# Shaping a nanobody against a clostridial MOSC domain protein

The site on this MOSC domain-containing protein from Clostridia posed a mixed chemical problem. Its helices and loops set hydrophobic side chains among charged ones, so a nanobody had to cover the former without leaving the latter short of water or polar partners.

Target sequence: MSREKSSRVSALYILAGKGKPGRKTKAVEVVEGKGIPGDAHFEDARAPVSIAAADIEDWMAGQDTQGLCFERFKANLWIRIPQEELKRVGKGTQLTCGEAVLEITNGKGRCFPECARVKQGLPCLLREACWYAVCVSGGIIREGDLVEIRQKNNE

Starting nanobody: QVQLQESGGGLVQAGESLRLSCAASGGTDSLKDMGWFRQAPGKEREFVASIILIFGYTYAMDFVKGRFTISRDNSKNTLYLQMNSLKPEDTAVYYCAAKDDFRDETRPEYMKYWGQGTQVTVSS

Modelled complex:
């Protein structure tokens, strides 16, 4: 028997555009049918919010072979997710983050042949724990907020 | 203290299969990675496959791709290596290894815990 560990928002960023540093914040508003005000993808109805499992940052830092995307990898919402819950996150999963409800749509990114990890046949976990999401119900998300994970098949 | 114990090695003919097991005990909740390495006579210990535990992600070296599958039974705290279509060049001592950090999973020098090894011998 073990206590179920909760998922929590570990960091929040507003990403104003390509080549610009992200702005770390303590809270963001997410607008239903849109994204985060001030973010470059605010009006992007298809991929308005980007999400990453926070442990992927620690994993990247430990690798001897750096991937092409490691230094420039960015996401709006970083979530610390216990191991057993991370496997449950995929397309269609809904995340209640503070006051907002987000729905996972797609995984992030493509690997390029010039990447050192691709050349060496090494896997890259950025594709496994990073996603895009749409805002189903708007509201405020704050650093430290509980994240509830709901799959379509679990009533 | 984490302890790892392998089993399932033996002598088989080329083309046959073996399943290796690694029972983990002790403070296993801290582990970030578990995997398999092997060492043939006169060679250095080499990475075979691993699971990054928090992500459930597995990866294996190209020389075993499609033939070996790594898996884990969390309820029994046991790591498995299913080895299919075995070849004489797979002959080696196979080691279970684990660590409690995210340093590169393919480097034996980063592993904190090791099993004693189990011999796999594949005859032609």
């Amino acid at each position: 028997m073990s206590r179920e560990k909760s998922s929590r928002v570990s960091a929040l960023y507003i990403l104003a555009g390509k080549g610009k540093p992200g702005r770390k914040t303590k809270a963001v508003e997410v607008v239903e049918g849109k994204g985060i005000p001030g973010d470059a993808h605010f009006e992007d109805a298809r991929a308005p919010v980007s999400i990453a499992a926070a442990d992927i940052e620690d994993w990247m830092a430990g690798q001897d072979t750096q991937g092409l995307c490691f230094e420039r990898f960015k996401a709006n919402l970083w979530i610390r997710i216990p191991q057993e819950e991370l496997k449950r996150v995929g397309k269609g999963t809904q995340l209640t983050c503070g006051e907002a409800v987000l729905e996972i749509t797609n995984g992030k990114g493509r690997c390029f042949p010039e990447c050192a990890r691709v050349k060496q046949g090494l896997p890259c976990l950025l594709r496994e724990a990073c996603w895009y999401a749409v805002c189903v119900s708007g509201g405020i998300i704050r650093e430290g907020d509980l994240v509830e994970i709901r799959q379509k098949n679990n009533e | 203290q984490v302890q790892l114990q392998e089993s399932g090695g033996g002598l088989v003919q080329a083309g046959e299969s073996l399943r290796l097991s690694c029972a983990a005990s002790g403070g296993t909740d801290s582990l970030k990675d578990m995997g398999w390495f092997r060492q043939a006579p006169g060679k250095e210990r080499e990475f075979v496959a691993s699971i990054i535990l928090i992500f459930g992600y597995t990866y294996a070296m190209d020389f075993v791709k499609g033939r070996f599958t790594i898996s884990r039974d969390n309820s029994k705290n046991t790591l498995y290596l299913q080895m299919n279509s075995l070849k004489p060049e797979d002959t080696a001592v196979y080691y279970c290894a684990a660590k409690d950090d995210f340093r590169d999973e393919t480097r034996p020098e980063y592993m904190k815990y090791w099993g004693q090894g189990t011999q796999v011998t594949v005859s032609s």

All structures and changes in binding were computed, and none was checked by experiment. Each design was compared with the parent sequence, the best one up to that point. Numbering is sequential along each chain, and residues belong to the nanobody unless assigned to the target.

## Tyrosine 57 to asparagine, aspartate 104 to histidine

Tyr57, in CDR2, lay against target Pro123, Leu125 and Glu128. Asp104, in CDR3, shared a backbone hydrogen bond with target Gly62 and sat beside the like-charged target Asp64. The edits were predicted to be very damaging. No reliable pose emerged, leaving the cause unresolved.

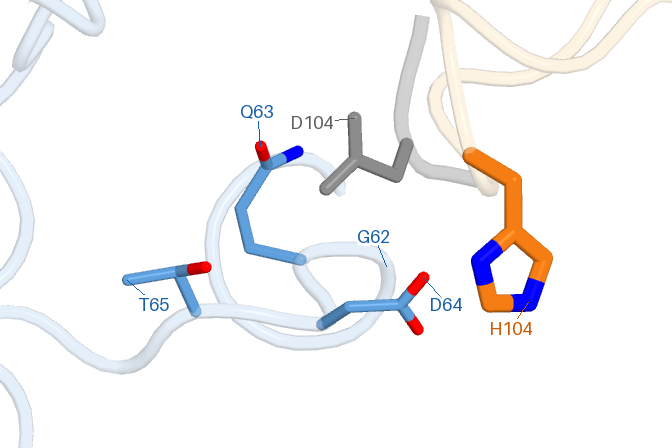
Aspartate 104 to histidine near target Gly62 to Thr65, with the old side chain gray, the new orange and the target blue. Each close-up shows one of several predicted models, with close polar atoms joined by dashes; the text goes by what most predictions agree on, which may be fewer bonds.

## Tyrosine 59 to tryptophan, arginine 103 to tyrosine

Tyr59 rested on target Pro123, while Arg103 grazed target Gly62 and Gln63. This design was far inferior by the score and could not be placed confidently. The larger indole may have fitted poorly.

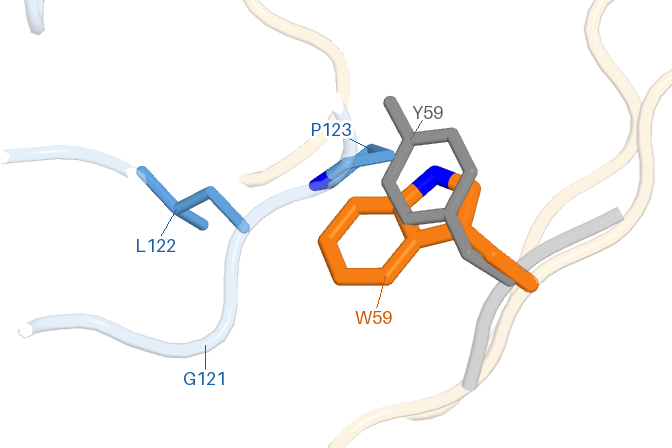
Tyrosine 59 to tryptophan beside target Gly121, Leu122 and Pro123.

## Leucine 53 to histidine, aspartate 104 to tyrosine

Leu53 brushed target Gln83, and the Asp104 backbone bonded to target Gly62. Replacing both was predicted to be very harmful. The pose was uncertain, so blaming the lost carboxylate would be conjecture.

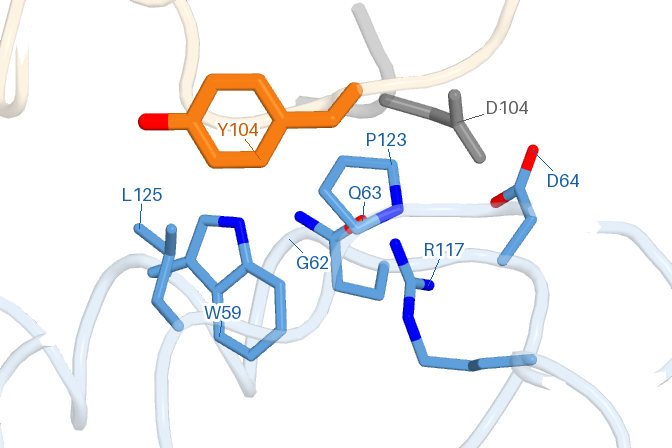
Aspartate 104 to tyrosine, with target residues including Trp59, Asp64 and Arg117.

## Glycine 56 to arginine, tyrosine 59 to isoleucine

Gly56 had no lasting contact, whereas Tyr59 met target Pro123. The result was inferior by the score, with no dependable pose. Aromatic rings stack well on proline, an interaction isoleucine may have forfeited.

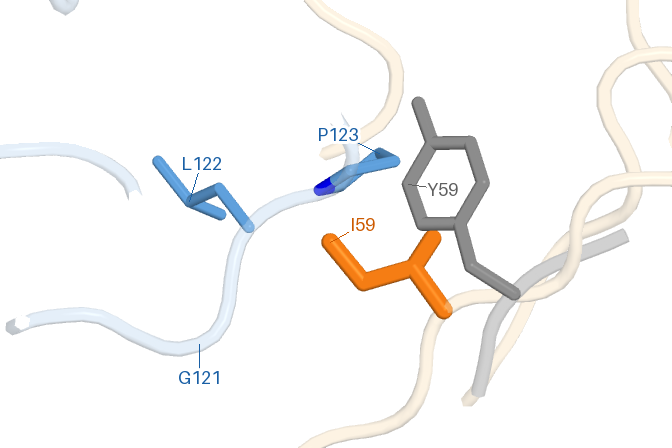
Tyrosine 59 to isoleucine beside target Gly121 to Pro123.

## Phenylalanine 102 to tyrosine, threonine 106 to leucine

Phe102 lay against target Asp55, Asp58 and Trp59, while Thr106 had no steady partner. The edits were predicted to be tolerated, but were not kept. Tyr102 retained the packing and hydrogen-bonded to target Asp55, Leu106 reached target Leu122, and Tyr59 bonded to the target Gly121 backbone. Asp104 lost its backbone bond and packing, perhaps cancelling these gains.

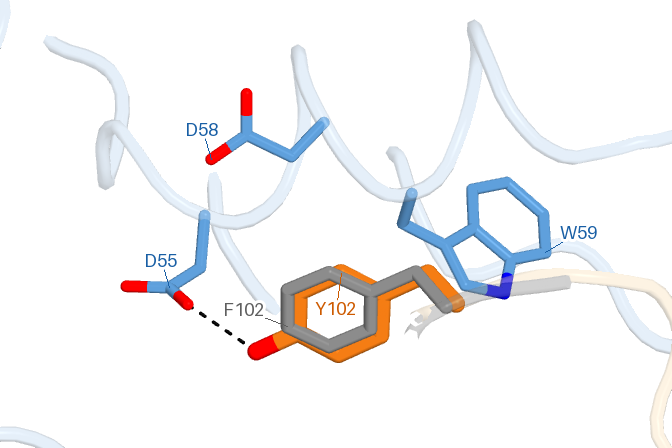
Phenylalanine 102 to tyrosine beside target Asp55, Asp58 and Trp59.

## Leucine 53 to valine, phenylalanine 102 to leucine

Leu53 skimmed target Gln83, and Phe102 combined its helix packing with a backbone bond to target Gln63. The pair was predicted to be harmful. The pose shifted, Val53 lost contact, and Leu102 only grazed target Asp58 and Gly62, suggesting that this helix needed a broad ring.

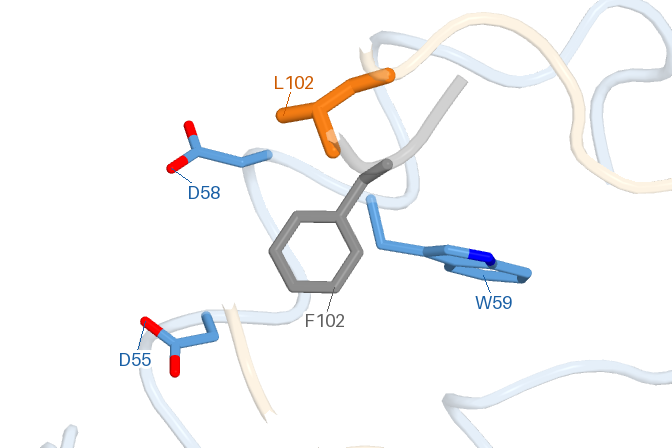
Phenylalanine 102 to leucine beside target Asp55, Asp58 and Trp59.

## Phenylalanine 55 to aspartate, tyrosine 59 to isoleucine

Phe55 nestled among target Asp55, Ile56, Leu86, Leu125 and Ala129, and Tyr59 touched target Pro123. By the score, the design was greatly inferior. No trustworthy pose was found, but burying a carboxylate in a hydrophobic pocket beside another acid would plausibly be costly.

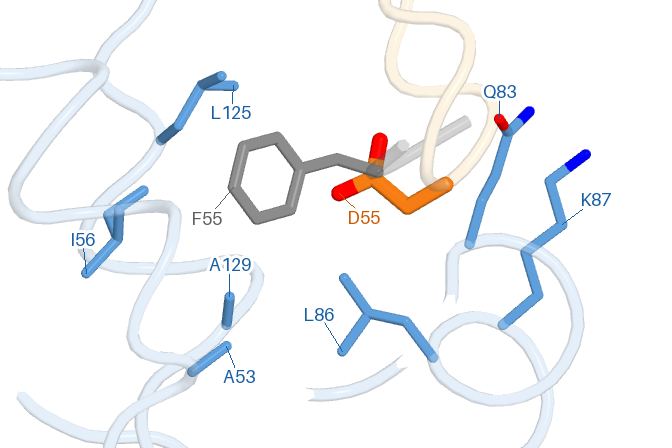
Phenylalanine 55 to aspartate, overlaid on the parent's pose, among target Ile56, Leu86, Leu125 and Ala129.

## Isoleucine 52 to leucine, tyrosine 110 to arginine

Ile52 contacted target Leu125, and Tyr110 hydrogen-bonded to target Asp64. These edits were predicted to be damaging. Without a reliable pose, contacts offered no explanation.

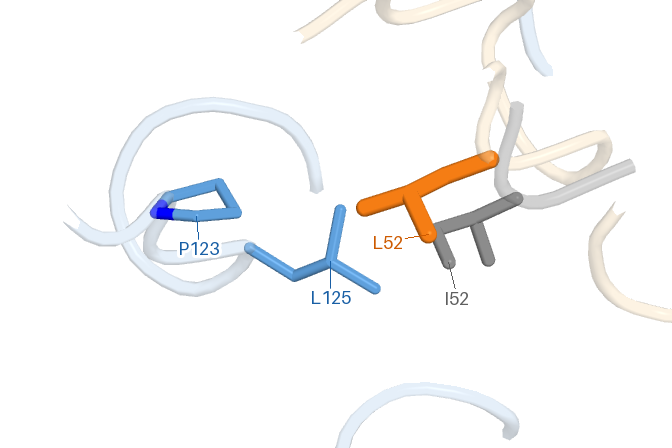
Isoleucine 52 to leucine near target Pro123 and Leu125.

## Leucine 53 to glycine, arginine 107 to phenylalanine

Leu53 lightly touched target Gln83, while Arg107 formed a salt bridge with target Asp64. The combination was predicted to be severely harmful. Its pose was unresolved, although phenylalanine's inability to pair with an acid probably contributed.

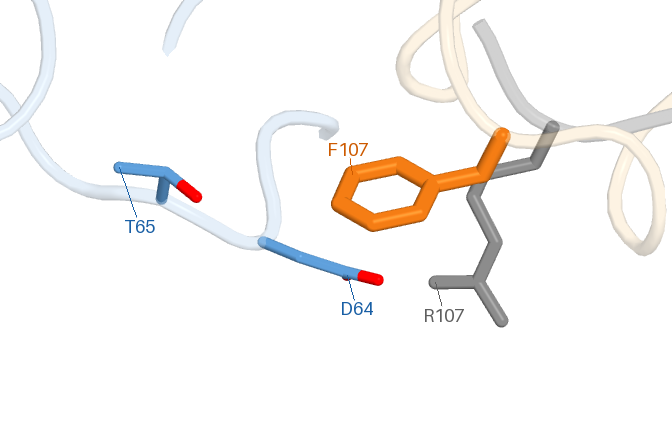
Arginine 107 to phenylalanine near target Asp64 and Thr65.

## Leucine 53 to isoleucine, tyrosine 59 to phenylalanine

Leu53 scarcely reached target Gln83, and Tyr59 leaned on target Pro123. The design was superior by the score and became the parent sequence. Ile53 made a backbone hydrogen bond to target Gln83, and Phe59 spread across target Gly121, Leu122 and Pro123. Either the added bond or the wider packing could have been responsible.

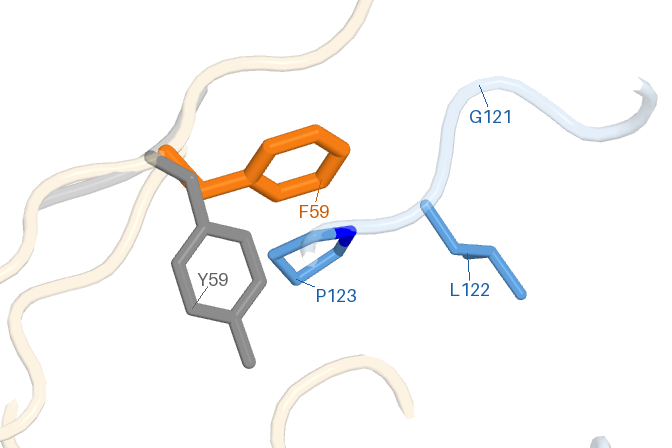
Tyrosine 59 to phenylalanine beside target Gly121 to Pro123.

## Aspartate 104 to asparagine, arginine 107 to histidine

Asp104 bonded to the target Gly62 backbone and lay near target Asp64, the partner of Arg107. The edits were predicted to be highly damaging. Asn104 merely brushed target Leu122, His107 had no stable contact, and Tyr110 no longer packed against target Asp64. Losing the salt bridge may have outweighed any relief of repulsion.

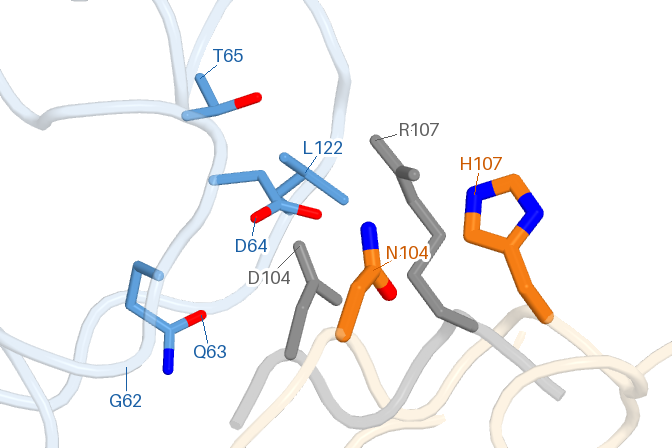
Aspartate 104 to asparagine and arginine 107 to histidine, with target Gly62 to Thr65 and Leu122.

## Glycine 56 to serine, aspartate 104 to glutamate

Gly56 lacked a partner, while Asp104 held target Gly62 through its backbone. This pair was predicted to be advantageous and was carried forward. Ser56 hydrogen-bonded to target Gln83. Glu104 packed against target Gln63 and Asp64, bonded to target Thr65 and the adjoining backbone, and formed a salt bridge with target Arg117. Its extra methylene probably brought that arginine within reach, although the like charge remained nearby.

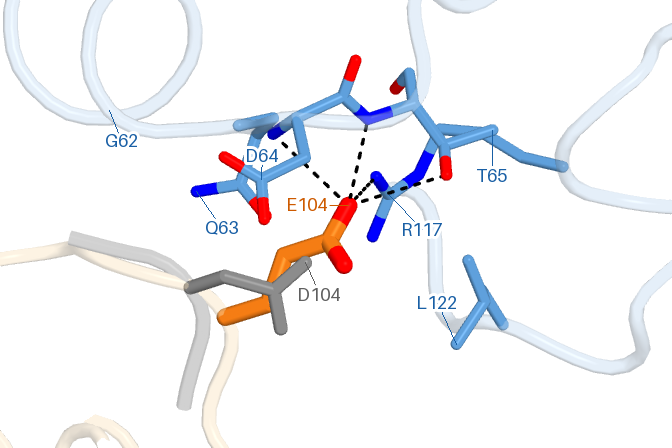
Aspartate 104 to glutamate, with target Gly62 to Thr65, Arg117 and Leu122.

## Tyrosine 57 to leucine, glutamate 105 to aspartate

Tyr57 covered target Pro123, Leu125 and Glu128, and Glu105 now grazed target Gln63 and Pro123. The design was markedly inferior by the score. Leu57 lost the proline, Asp105 made no lasting contact, and Ile54 left target Asp55 and Pro82. Reduced packing seemed the likely cause.

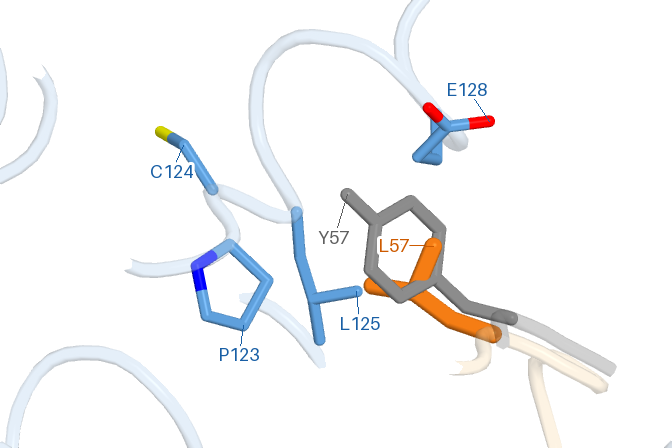
Tyrosine 57 to leucine beside target Pro123, Leu125 and Glu128.

## Isoleucine 53 to proline, tyrosine 57 to asparagine

Ile53 bonded to target Gln83, and Tyr57 spanned target Pro123, Leu125 and Glu128. The edits were predicted to be harmful. Pro53 kept the backbone bond, but Asn57 retained only target Leu125, and Ser56 lost its hydrogen bond. Smaller side chains at position 57 apparently could not match the ring's coverage.

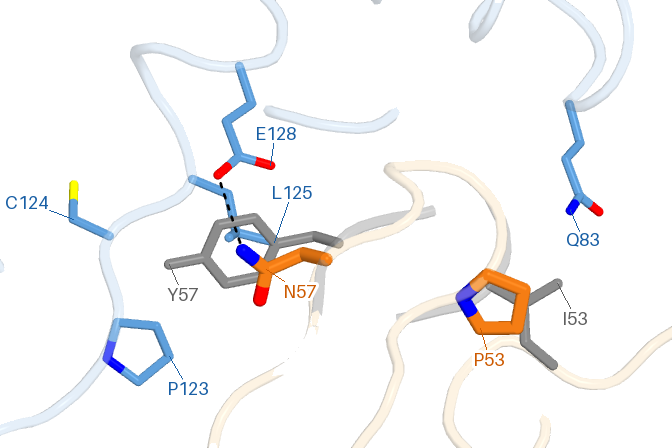
Isoleucine 53 to proline and tyrosine 57 to asparagine, with target Gln83, Pro123, Leu125 and Glu128.

## Glutamate 105 to isoleucine, proline 108 to glutamate

Glu105 made glancing contact with target Gln63 and Pro123, whereas Pro108 had no steady partner. The edits were predicted to be helpful and entered the parent sequence. Ile105 settled against target Pro123, Glu108 stayed unengaged, and Glu104 lost one bond to target Thr65. A hydrophobic neighbor plausibly suited the proline better than an acid.

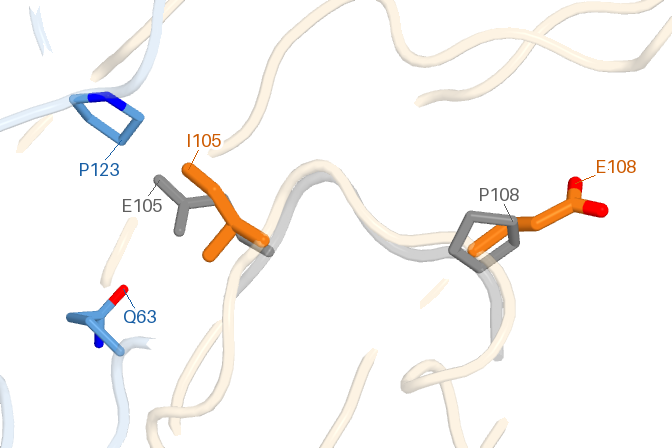
Glutamate 105 to isoleucine and proline 108 to glutamate, with target Gln63 and Pro123.

## Threonine 58 to alanine, arginine 107 to lysine

Thr58 made no consistent contact, and Arg107 paired with target Asp64. The edits were predicted to be harmless, leaving the parent sequence in place. Lys107 preserved the salt bridge, suggesting that positive charge mattered more than shape.

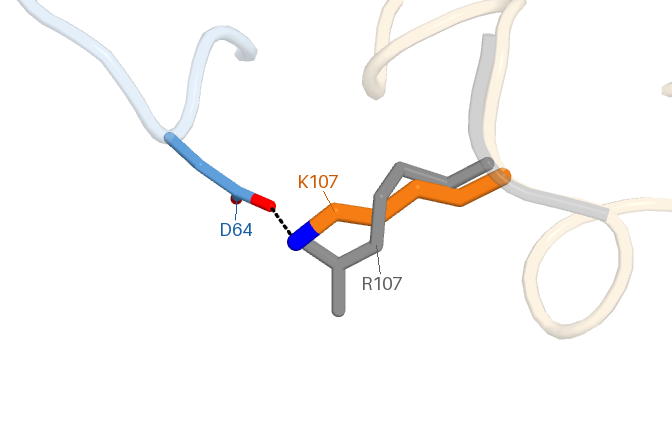
Arginine 107 to lysine beside target Asp64.

## Aspartate 29 to phenylalanine, serine 56 to glycine

Asp29, in CDR1, had no stable contact, while Ser56 bonded to target Gln83. This design was inferior by the score. Phe29 only brushed target Arg3, probably too little to offset the hydrogen bond lost with glycine.

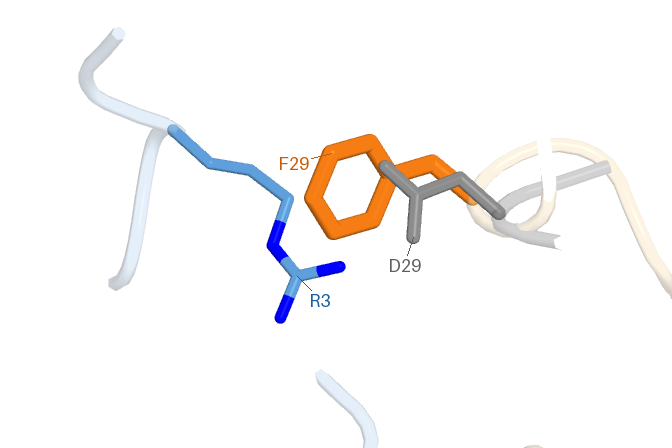
Aspartate 29 to phenylalanine near target Arg3.

## The final design and the preferences of the site

The best design carried Ile53, Ser56, Phe59, Glu104, Ile105 and Glu108. It was far superior to the start by the score, with a confidently predicted interface.

Final sequence: QVQLQESGGGLVQAGESLRLSCAASGGTDSLKDMGWFRQAPGKEREFVASIIIIFSYTFAMDFVKGRFTISRDNSKNTLYLQMNSLKPEDTAVYYCAAKDDFREITREEYMKYWGQGTQVTVSS

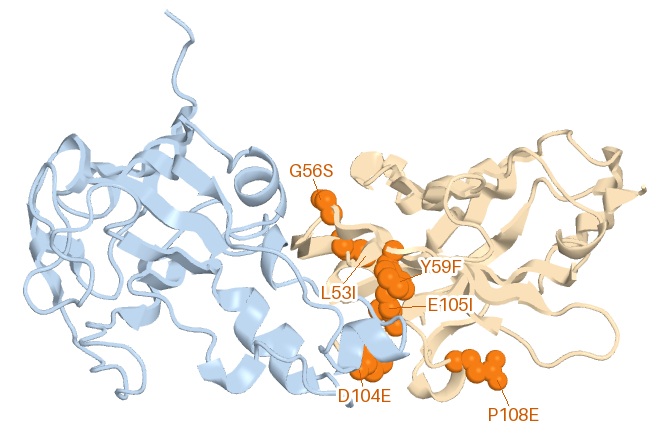
The final complex, with the target pale blue, the nanobody pale orange and the changed side chains as orange spheres.

Because edits came in pairs, preferences at single positions remained inferences. The predictions favored a hydrophobic CDR2, with Phe55 in the pocket around target Leu86 and Leu125, supported by Ile52 and Ile54. They favored surrounding target Pro123 with Tyr57, Phe59 and Ile105, and hydrogen bonding to target Gln83 from positions 53 and 56.

In CDR3, they favored an aromatic ring at 102, an acid at 104 long enough to reach target Arg117, and a positive charge at 107 joining Tyr110 at target Asp64. They disfavored an acid at 55, nonaromatic replacements at 57, 59 or 102, tryptophan at 59, and loss of charge at 104 or 107.